Scientist: The target is an arsenate reductase from unclassified Candidatus Omnitrophota, possibly just one domain: MEKITIYQKPTCTTCKEVYQILKETNTDFDAVDYFTDPIPKAKLRELIQKLGLPVEELIRKKDQLFGDLRLGEKKLTEGQWLDLLAIYPDLLVRPIVEKGDKAIVARPARKIREFLMPAVSTEIPESGATHNLPAGQAGAQSATDGLIVDR

The starting minibinder is: SKEKIEKYLKKLEYYFKELLKEFRKHGKSLEDIGKMYKNARKYIESGDDESAEDLLELMLMILEALAAQ

Predicted structure:
Amino acid sequence: MEKITIYQKPTCTTCKEVYQILKETNTDFDAVDYFTDPIPKAKLRELIQKLGLPVEELIRKKDQLFGDLRLGEKKLTEGQWLDLLAIYPDLLVRPIVEKGDKAIVARPARKIREFLMPAVSTEIPESGATHNLPAGQAGAQSATDGLIVDR
Amino acid sequence: SKEKIEKYLKKLEYYFKELLKEFRKHGKSLEDIGKMYKNARKYIESGDDESAEDLLELMLMILEALAAQ
């Protein structure tokens, strides 16, 4: 099992929800309160790569500091954004969950459930049996027969 | 570079003094700048000039934004 780490603010509602899901699924994980143990710049850079997002997507633009410092009017480098995030933890989106080479922003909290699932891509049922599934799908598996000879 | 660091430090001193005149308005932000300054000095003392320059430039951008308020 890959190591799982949650980067959180413990008083944040979404962080609490994700923490509870990790506990109820018996997930072995570490929790980092990044307000008391700031994430080093090198680790933030690693997290951005695992997230696959530009650093600007990790900024809580609703945070009052963002407006107070006019950060939306600045052209900061990635390194400068990371320096800000290391000093001003409230600017960082939360929670961030790291698993091996991947990470997500688990907002809403239920995203963590899919993220915890093993990377198994082969469990597609192929039966044509009548489904007991809810069938809200309009339209269309119209592709079943392209053999209309209309000529 | 050492020259660029010295240039930034001189500009920081100027803006820091200007904002201190309005300490009631800027006191909390100046405390945060103080934390950044401690980190910048650590980079300077360890010879990590690139990190020092990067952080000092960021501090100047913040101080300039505060002074424009």

Where do they meet?

Colleague: Binder helices 2 and 3 lie against a patch built from the target's L69, L76, L84, I87 and Y88, with polar residues such as K41, Q80 and D83 nearby. Every structure and outcome here comes from a model, so these are plausible predictions that no measurement has confirmed.

Scientist: What does M61Q do, in binder helix 3?

Colleague: It is computed to be unfavorable. The methionine rests against target L76, whereas the glutamine variant cannot be placed with confidence. A polar amide probably suits that leucine poorly.

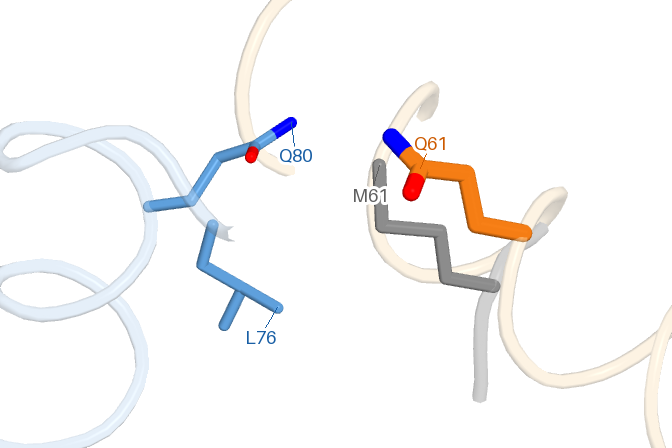
M61Q near target L76 and Q80, with the old side chain gray, the new one orange and target residues blue. These views use one predicted model apiece and draw its polar contacts as dashes; a bond that most other predictions lack is treated as absent in the text.

Scientist: And A68W, farther along that helix?

Colleague: The score is essentially unchanged. Neither alanine nor tryptophan keeps steady contact with the target, so the added bulk seems to go unused.

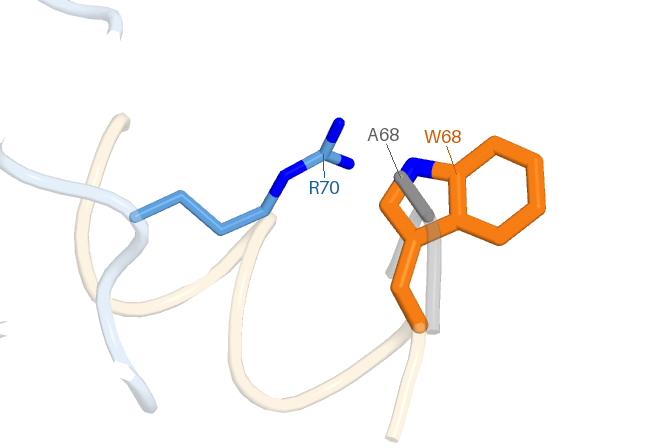
A68W with target R70.

Scientist: What about N39Q, in helix 2?

Colleague: That is a better predicted binder and becomes the running best. Asparagine only grazes target I87, while glutamine, one methylene longer, settles against it. Binder K35 and M36 also gain packing on target Y88 and L84, though binder E57 loses its hydrogen bond to target Q80. The extra reach may seat helix 2 more snugly.

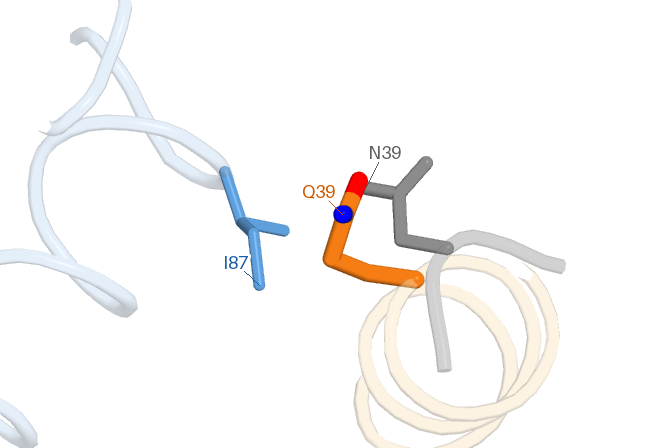
N39Q beside target I87.

Scientist: With Q39 carried forward, how does S51L+L66V fare?

Colleague: It is far inferior by the score. Both positions are peripheral before and after, with 51 only brushing target K41. Yet binder M36 and Q39 lose their packing on target L84 and I87. The edited residues' own contacts don't explain this, and neither edit can be singled out.

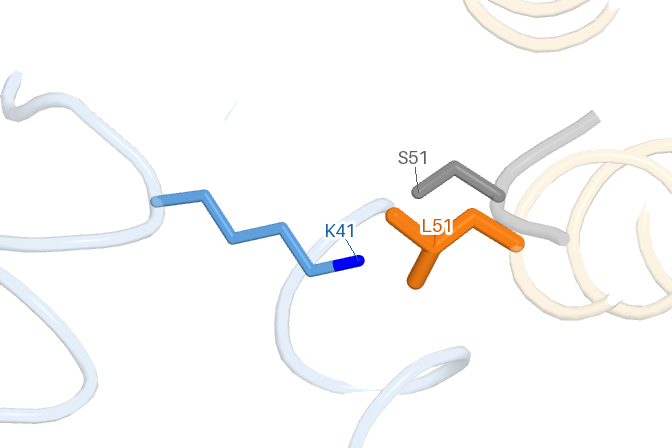
S51L near target K41.

Scientist: And A65Y, in helix 3?

Colleague: It is predicted to destabilize the complex severely. The alanine sits just within reach of target R70 and K74, and with tyrosine no reliable binding arrangement emerges. A bulky ring may not fit beside that loop.

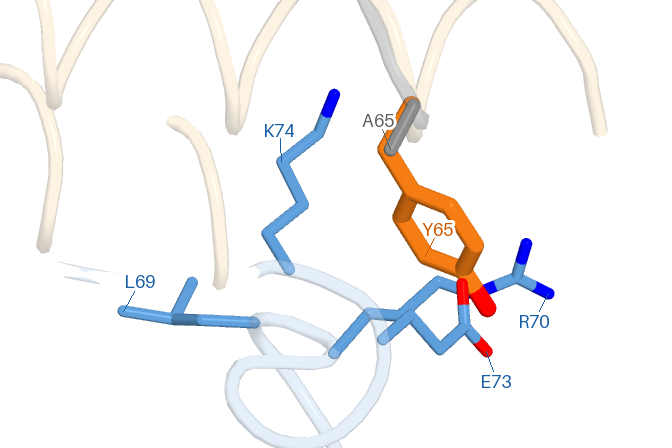
A65Y laid onto the earlier design's pose, with target L69, R70, E73 and K74.

Scientist: What happens with D32W, in helix 2?

Colleague: It is computed to be favorable and joins Q39 in the running best. The aspartate touches target L65. Tryptophan spreads across target Q64, L65, L69 and Y88, adds a hydrogen bond to target D68, and retains the backbone hydrogen bond to Y88. Its broad ring likely covers nonpolar surface that a short carboxylate cannot.

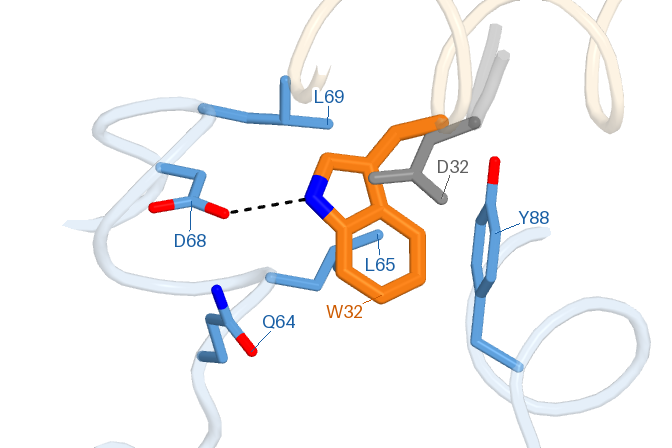
D32W among target Q64, L65, D68, L69 and Y88.

Scientist: How about L58S+A65E, both in helix 3?

Colleague: The pair makes a much poorer predicted binder. Leucine 58 nestles among target L76, Q80 and L84, but serine keeps only Q80. Meanwhile, glutamate 65 forms salt bridges with target R70 and K74, although it also approaches the like-charged target E73. Lost hydrophobic packing could outweigh the new charge pairs, but the edits aren't separated.

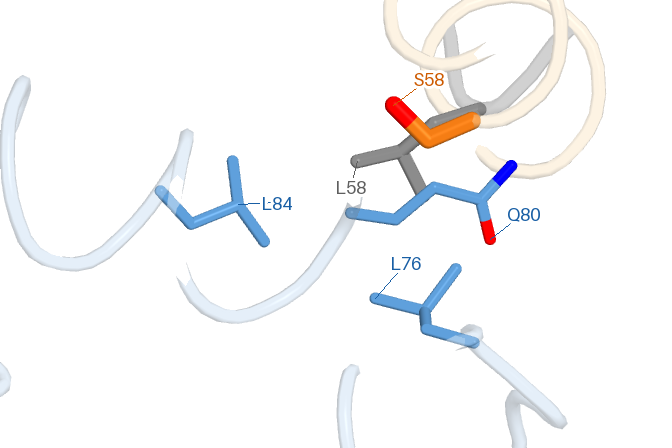
L58S with target L76, Q80 and L84.

Scientist: And Q39G+L66S?

Colleague: That variant is inferior by the score. Glycine gives up the glutamine's contact with target I87, and serine loses the leucine's faint touch on target D68. Glycine also tends to loosen helices, so position 39 is a plausible cause, though either edit could contribute.

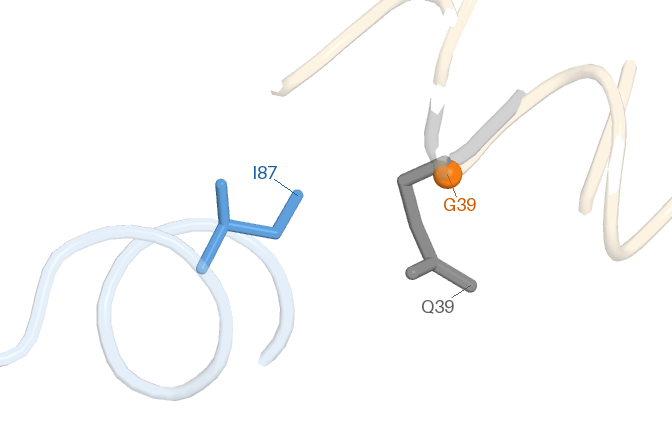
Q39G beside target I87.

Scientist: What does S29R do, in the binder loop before helix 2?

Colleague: It is predicted to destabilize the complex. Serine hardly reaches target D68 and L69, while arginine forms a salt bridge with D68. However, binder W32 loses its hydrogen bonds to target D68 and Y88, and binder K35 comes away from Y88. The new pair appears to cost neighboring contacts.

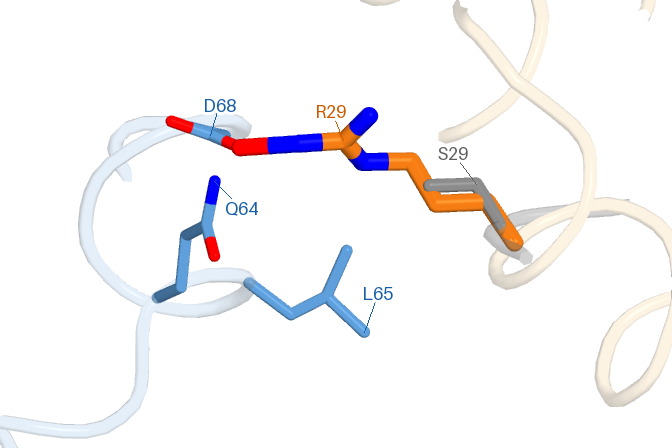
S29R with target Q64, L65 and D68, the old binder laid onto the new pose.

Scientist: How does L55F+L58F come out, in helix 3?

Colleague: It is computed to be strongly unfavorable. Phenylalanine 55 turns glancing contacts with target D83 and I87 into packing, and phenylalanine 58 retains the leucine's partners, target L76, Q80 and L84. But binder M36 leaves target L84, and binder W32 loses its bond to target D68. Together, the rings may crowd the interface.

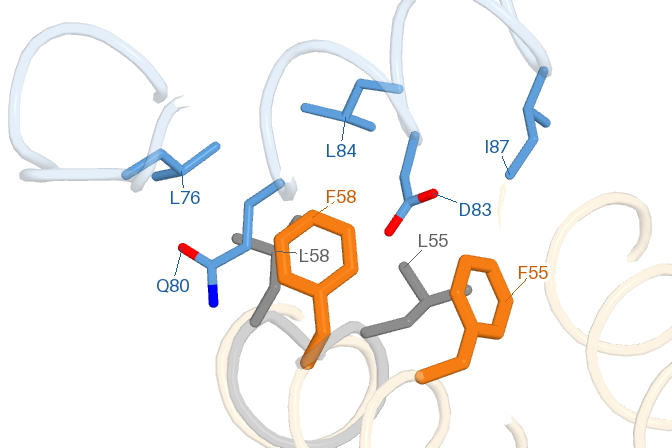
L55F+L58F with target L76, Q80, D83, L84 and I87.

Scientist: And S51N, in the same helix?

Colleague: It is about level by the score, so the running best keeps serine. Asparagine converts a marginal contact with target K41 into a hydrogen bond. At the rim, such a bond may be worth little more than bonding to water.

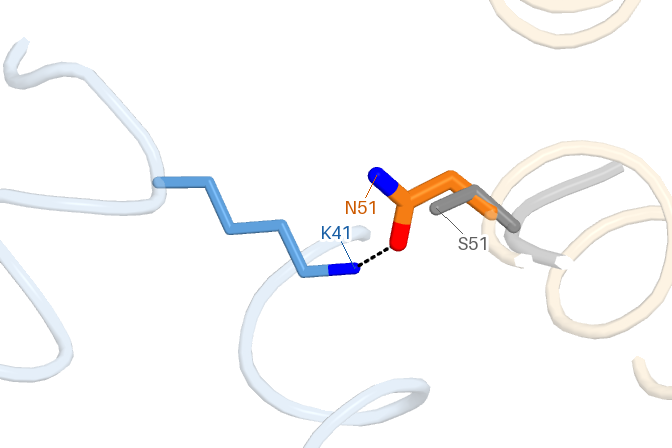
S51N near target K41.

Scientist: What about I62L, also in helix 3?

Colleague: This is a far poorer predicted binder. Isoleucine touches target L69 and K74, whereas leucine keeps only L69. Binder W32 also loses its hydrogen bonds, and binder K35 its packing on target Y88. These side chains are isomers, so the position of the branch probably matters to the fit.

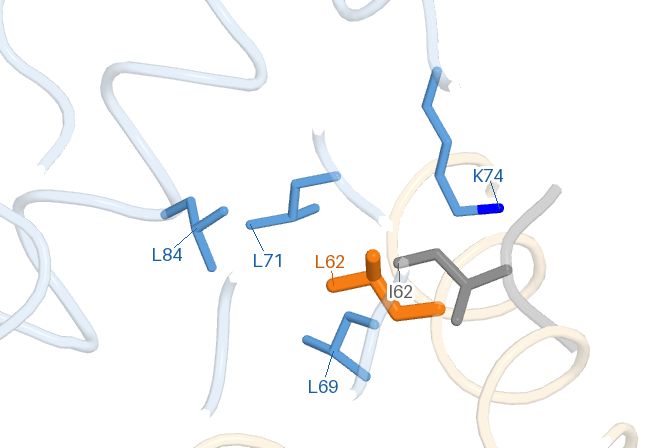
I62L among target L69, L71, K74 and L84.

Scientist: And W32Y+L55R?

Colleague: The combination is predicted to destabilize the complex greatly, and the model finds no dependable placement. Tyrosine has a smaller ring for the tryptophan's patch around target L65 and L69. Arginine puts a charge where leucine skims target D83 and I87. Either or both might be responsible.

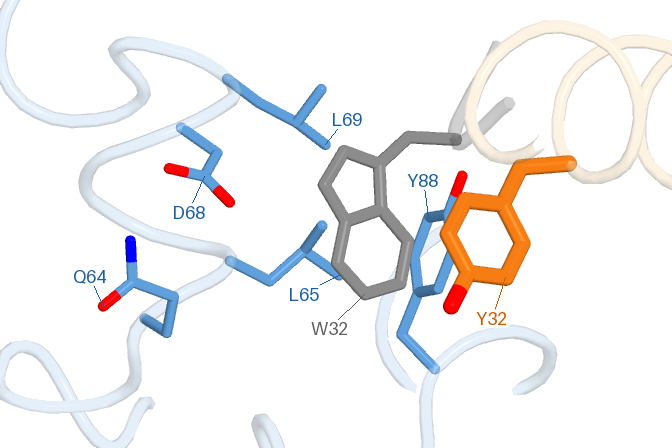
W32Y with target Q64, L65, D68, L69 and Y88.

Scientist: What comes of D54E+A65D, in helix 3?

Colleague: It is superior by the score, and both edits enter the running best. Position 54 keeps its backbone hydrogen bond to target Q80, while glutamate adds a hydrogen bond to target T77 and packing on G79 and Q80, despite lying near the target's negative D83. Aspartate 65 forms salt bridges with target R70 and K74, where alanine barely reached K74. A compact acid plausibly suits that basic loop, though this variant can't divide the credit. Binder W32 loses its bond to target D68, which therefore seems dispensable.

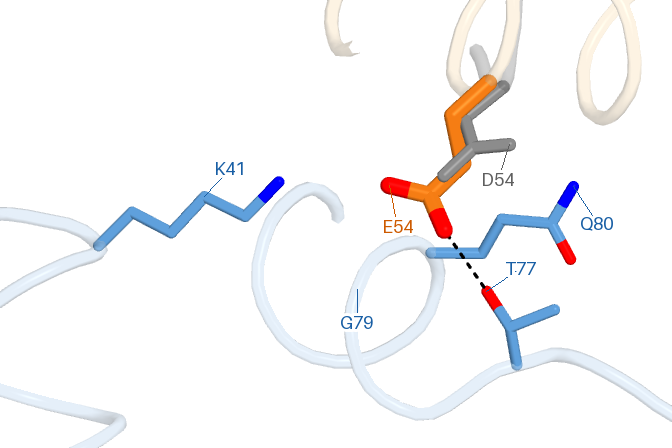
D54E with target K41, T77, G79 and Q80.

Scientist: How about Y43R, in helix 2?

Colleague: It is computed to be unfavorable. Tyrosine lies against target D83 and hydrogen-bonds to it. Arginine offers D83 a salt bridge instead, but brings positive charge close to target K41. Repulsion and lost ring packing may outweigh the attraction.

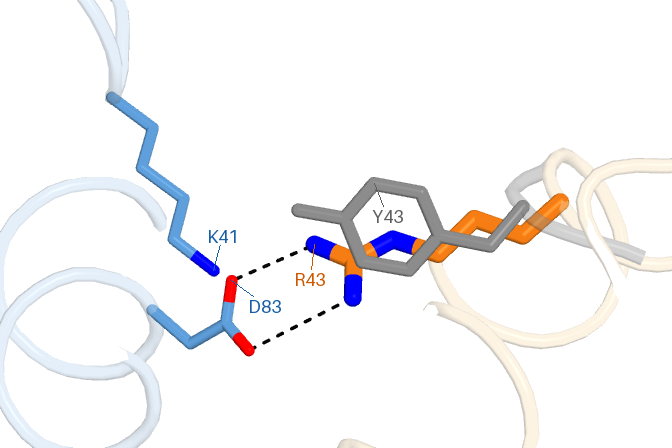
Y43R near target K41 and D83.

Scientist: And E54A?

Colleague: It is computed to be roughly neutral, so E54 stays. Alanine drops the side-chain contacts with target T77, G79 and Q80, along with the like charge near target D83, but preserves the backbone bond to Q80. The glutamate thus seems to add little overall, suggesting that A65D supplies most of the earlier pair's gain.

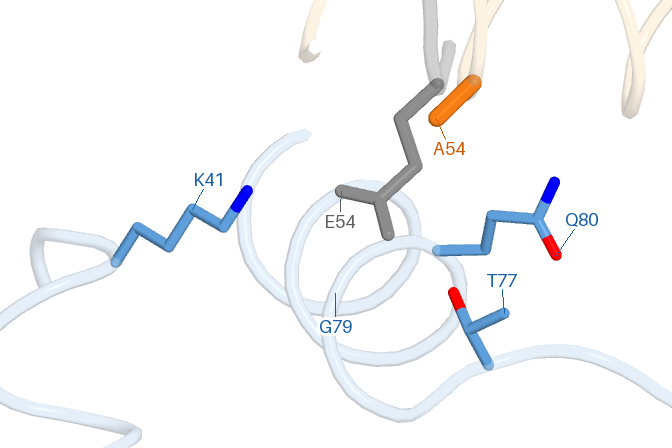
E54A with target K41, T77, G79 and Q80.

Scientist: What does M36W do, in helix 2?

Colleague: By the score, it is greatly inferior. Methionine fits against target L84 and Y88. Tryptophan touches target L69, L84 and I87 but gives up Y88, and binder E54 loses its bond to target T77. A rigid ring here may displace the helices where a flexible chain can adapt.

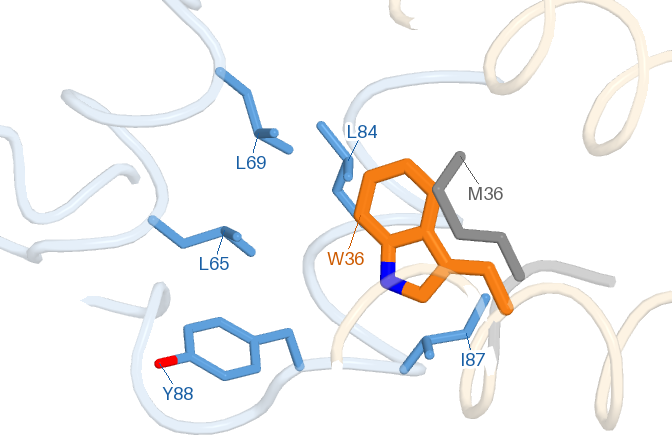
M36W among target L65, L69, L84, I87 and Y88.

Scientist: Which design is best overall?

Colleague: The one carrying D32W+N39Q+D54E+A65D, a far better predicted binder than the start, with a confidently modelled interface: SKEKIEKYLKKLEYYFKELLKEFRKHGKSLEWIGKMYKQARKYIESGDDESAEELLELMLMILEDLAAQ

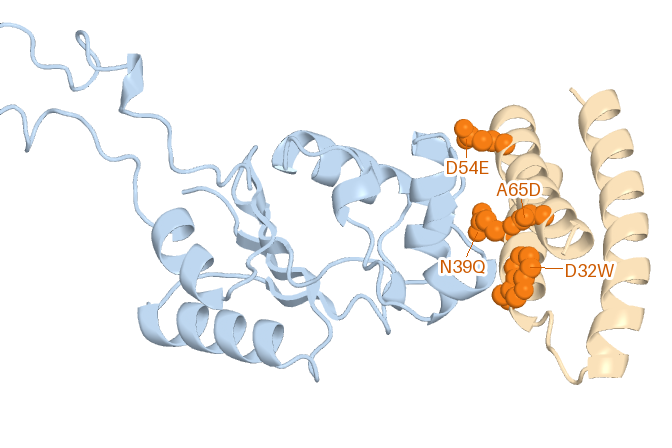
The whole final complex, with the target pale blue, the binder pale orange and side chains that differ from the start as orange spheres.

Scientist: So what does this target want from a binder?

Colleague: The predictions favor closely fitted hydrophobic side chains in the middle: binder M36 on target L84 and Y88, binder L58 on target L76 and L84, and binder I62 on target L69 and K74. Methionine is preferred to glutamine at binder 61. A large aromatic pays at binder 32, where tryptophan covers target L65 and L69.

Around that core, they favor binder Q39 and K35 reaching target I87, binder Y43 bonding to target D83, and probably a short acid at binder 65 facing target R70 and K74. Binder positions 51, 54 and 68 tolerate the substitutions tried singly.

They argue against bulky rings at binder 36 or 65, altered branching at 62, and probably shrinking 58 or enlarging 55 and 58 together. Arginine at binder 29 or 43 is also disfavored, since its salt bridge appears not to repay the contacts it disturbs.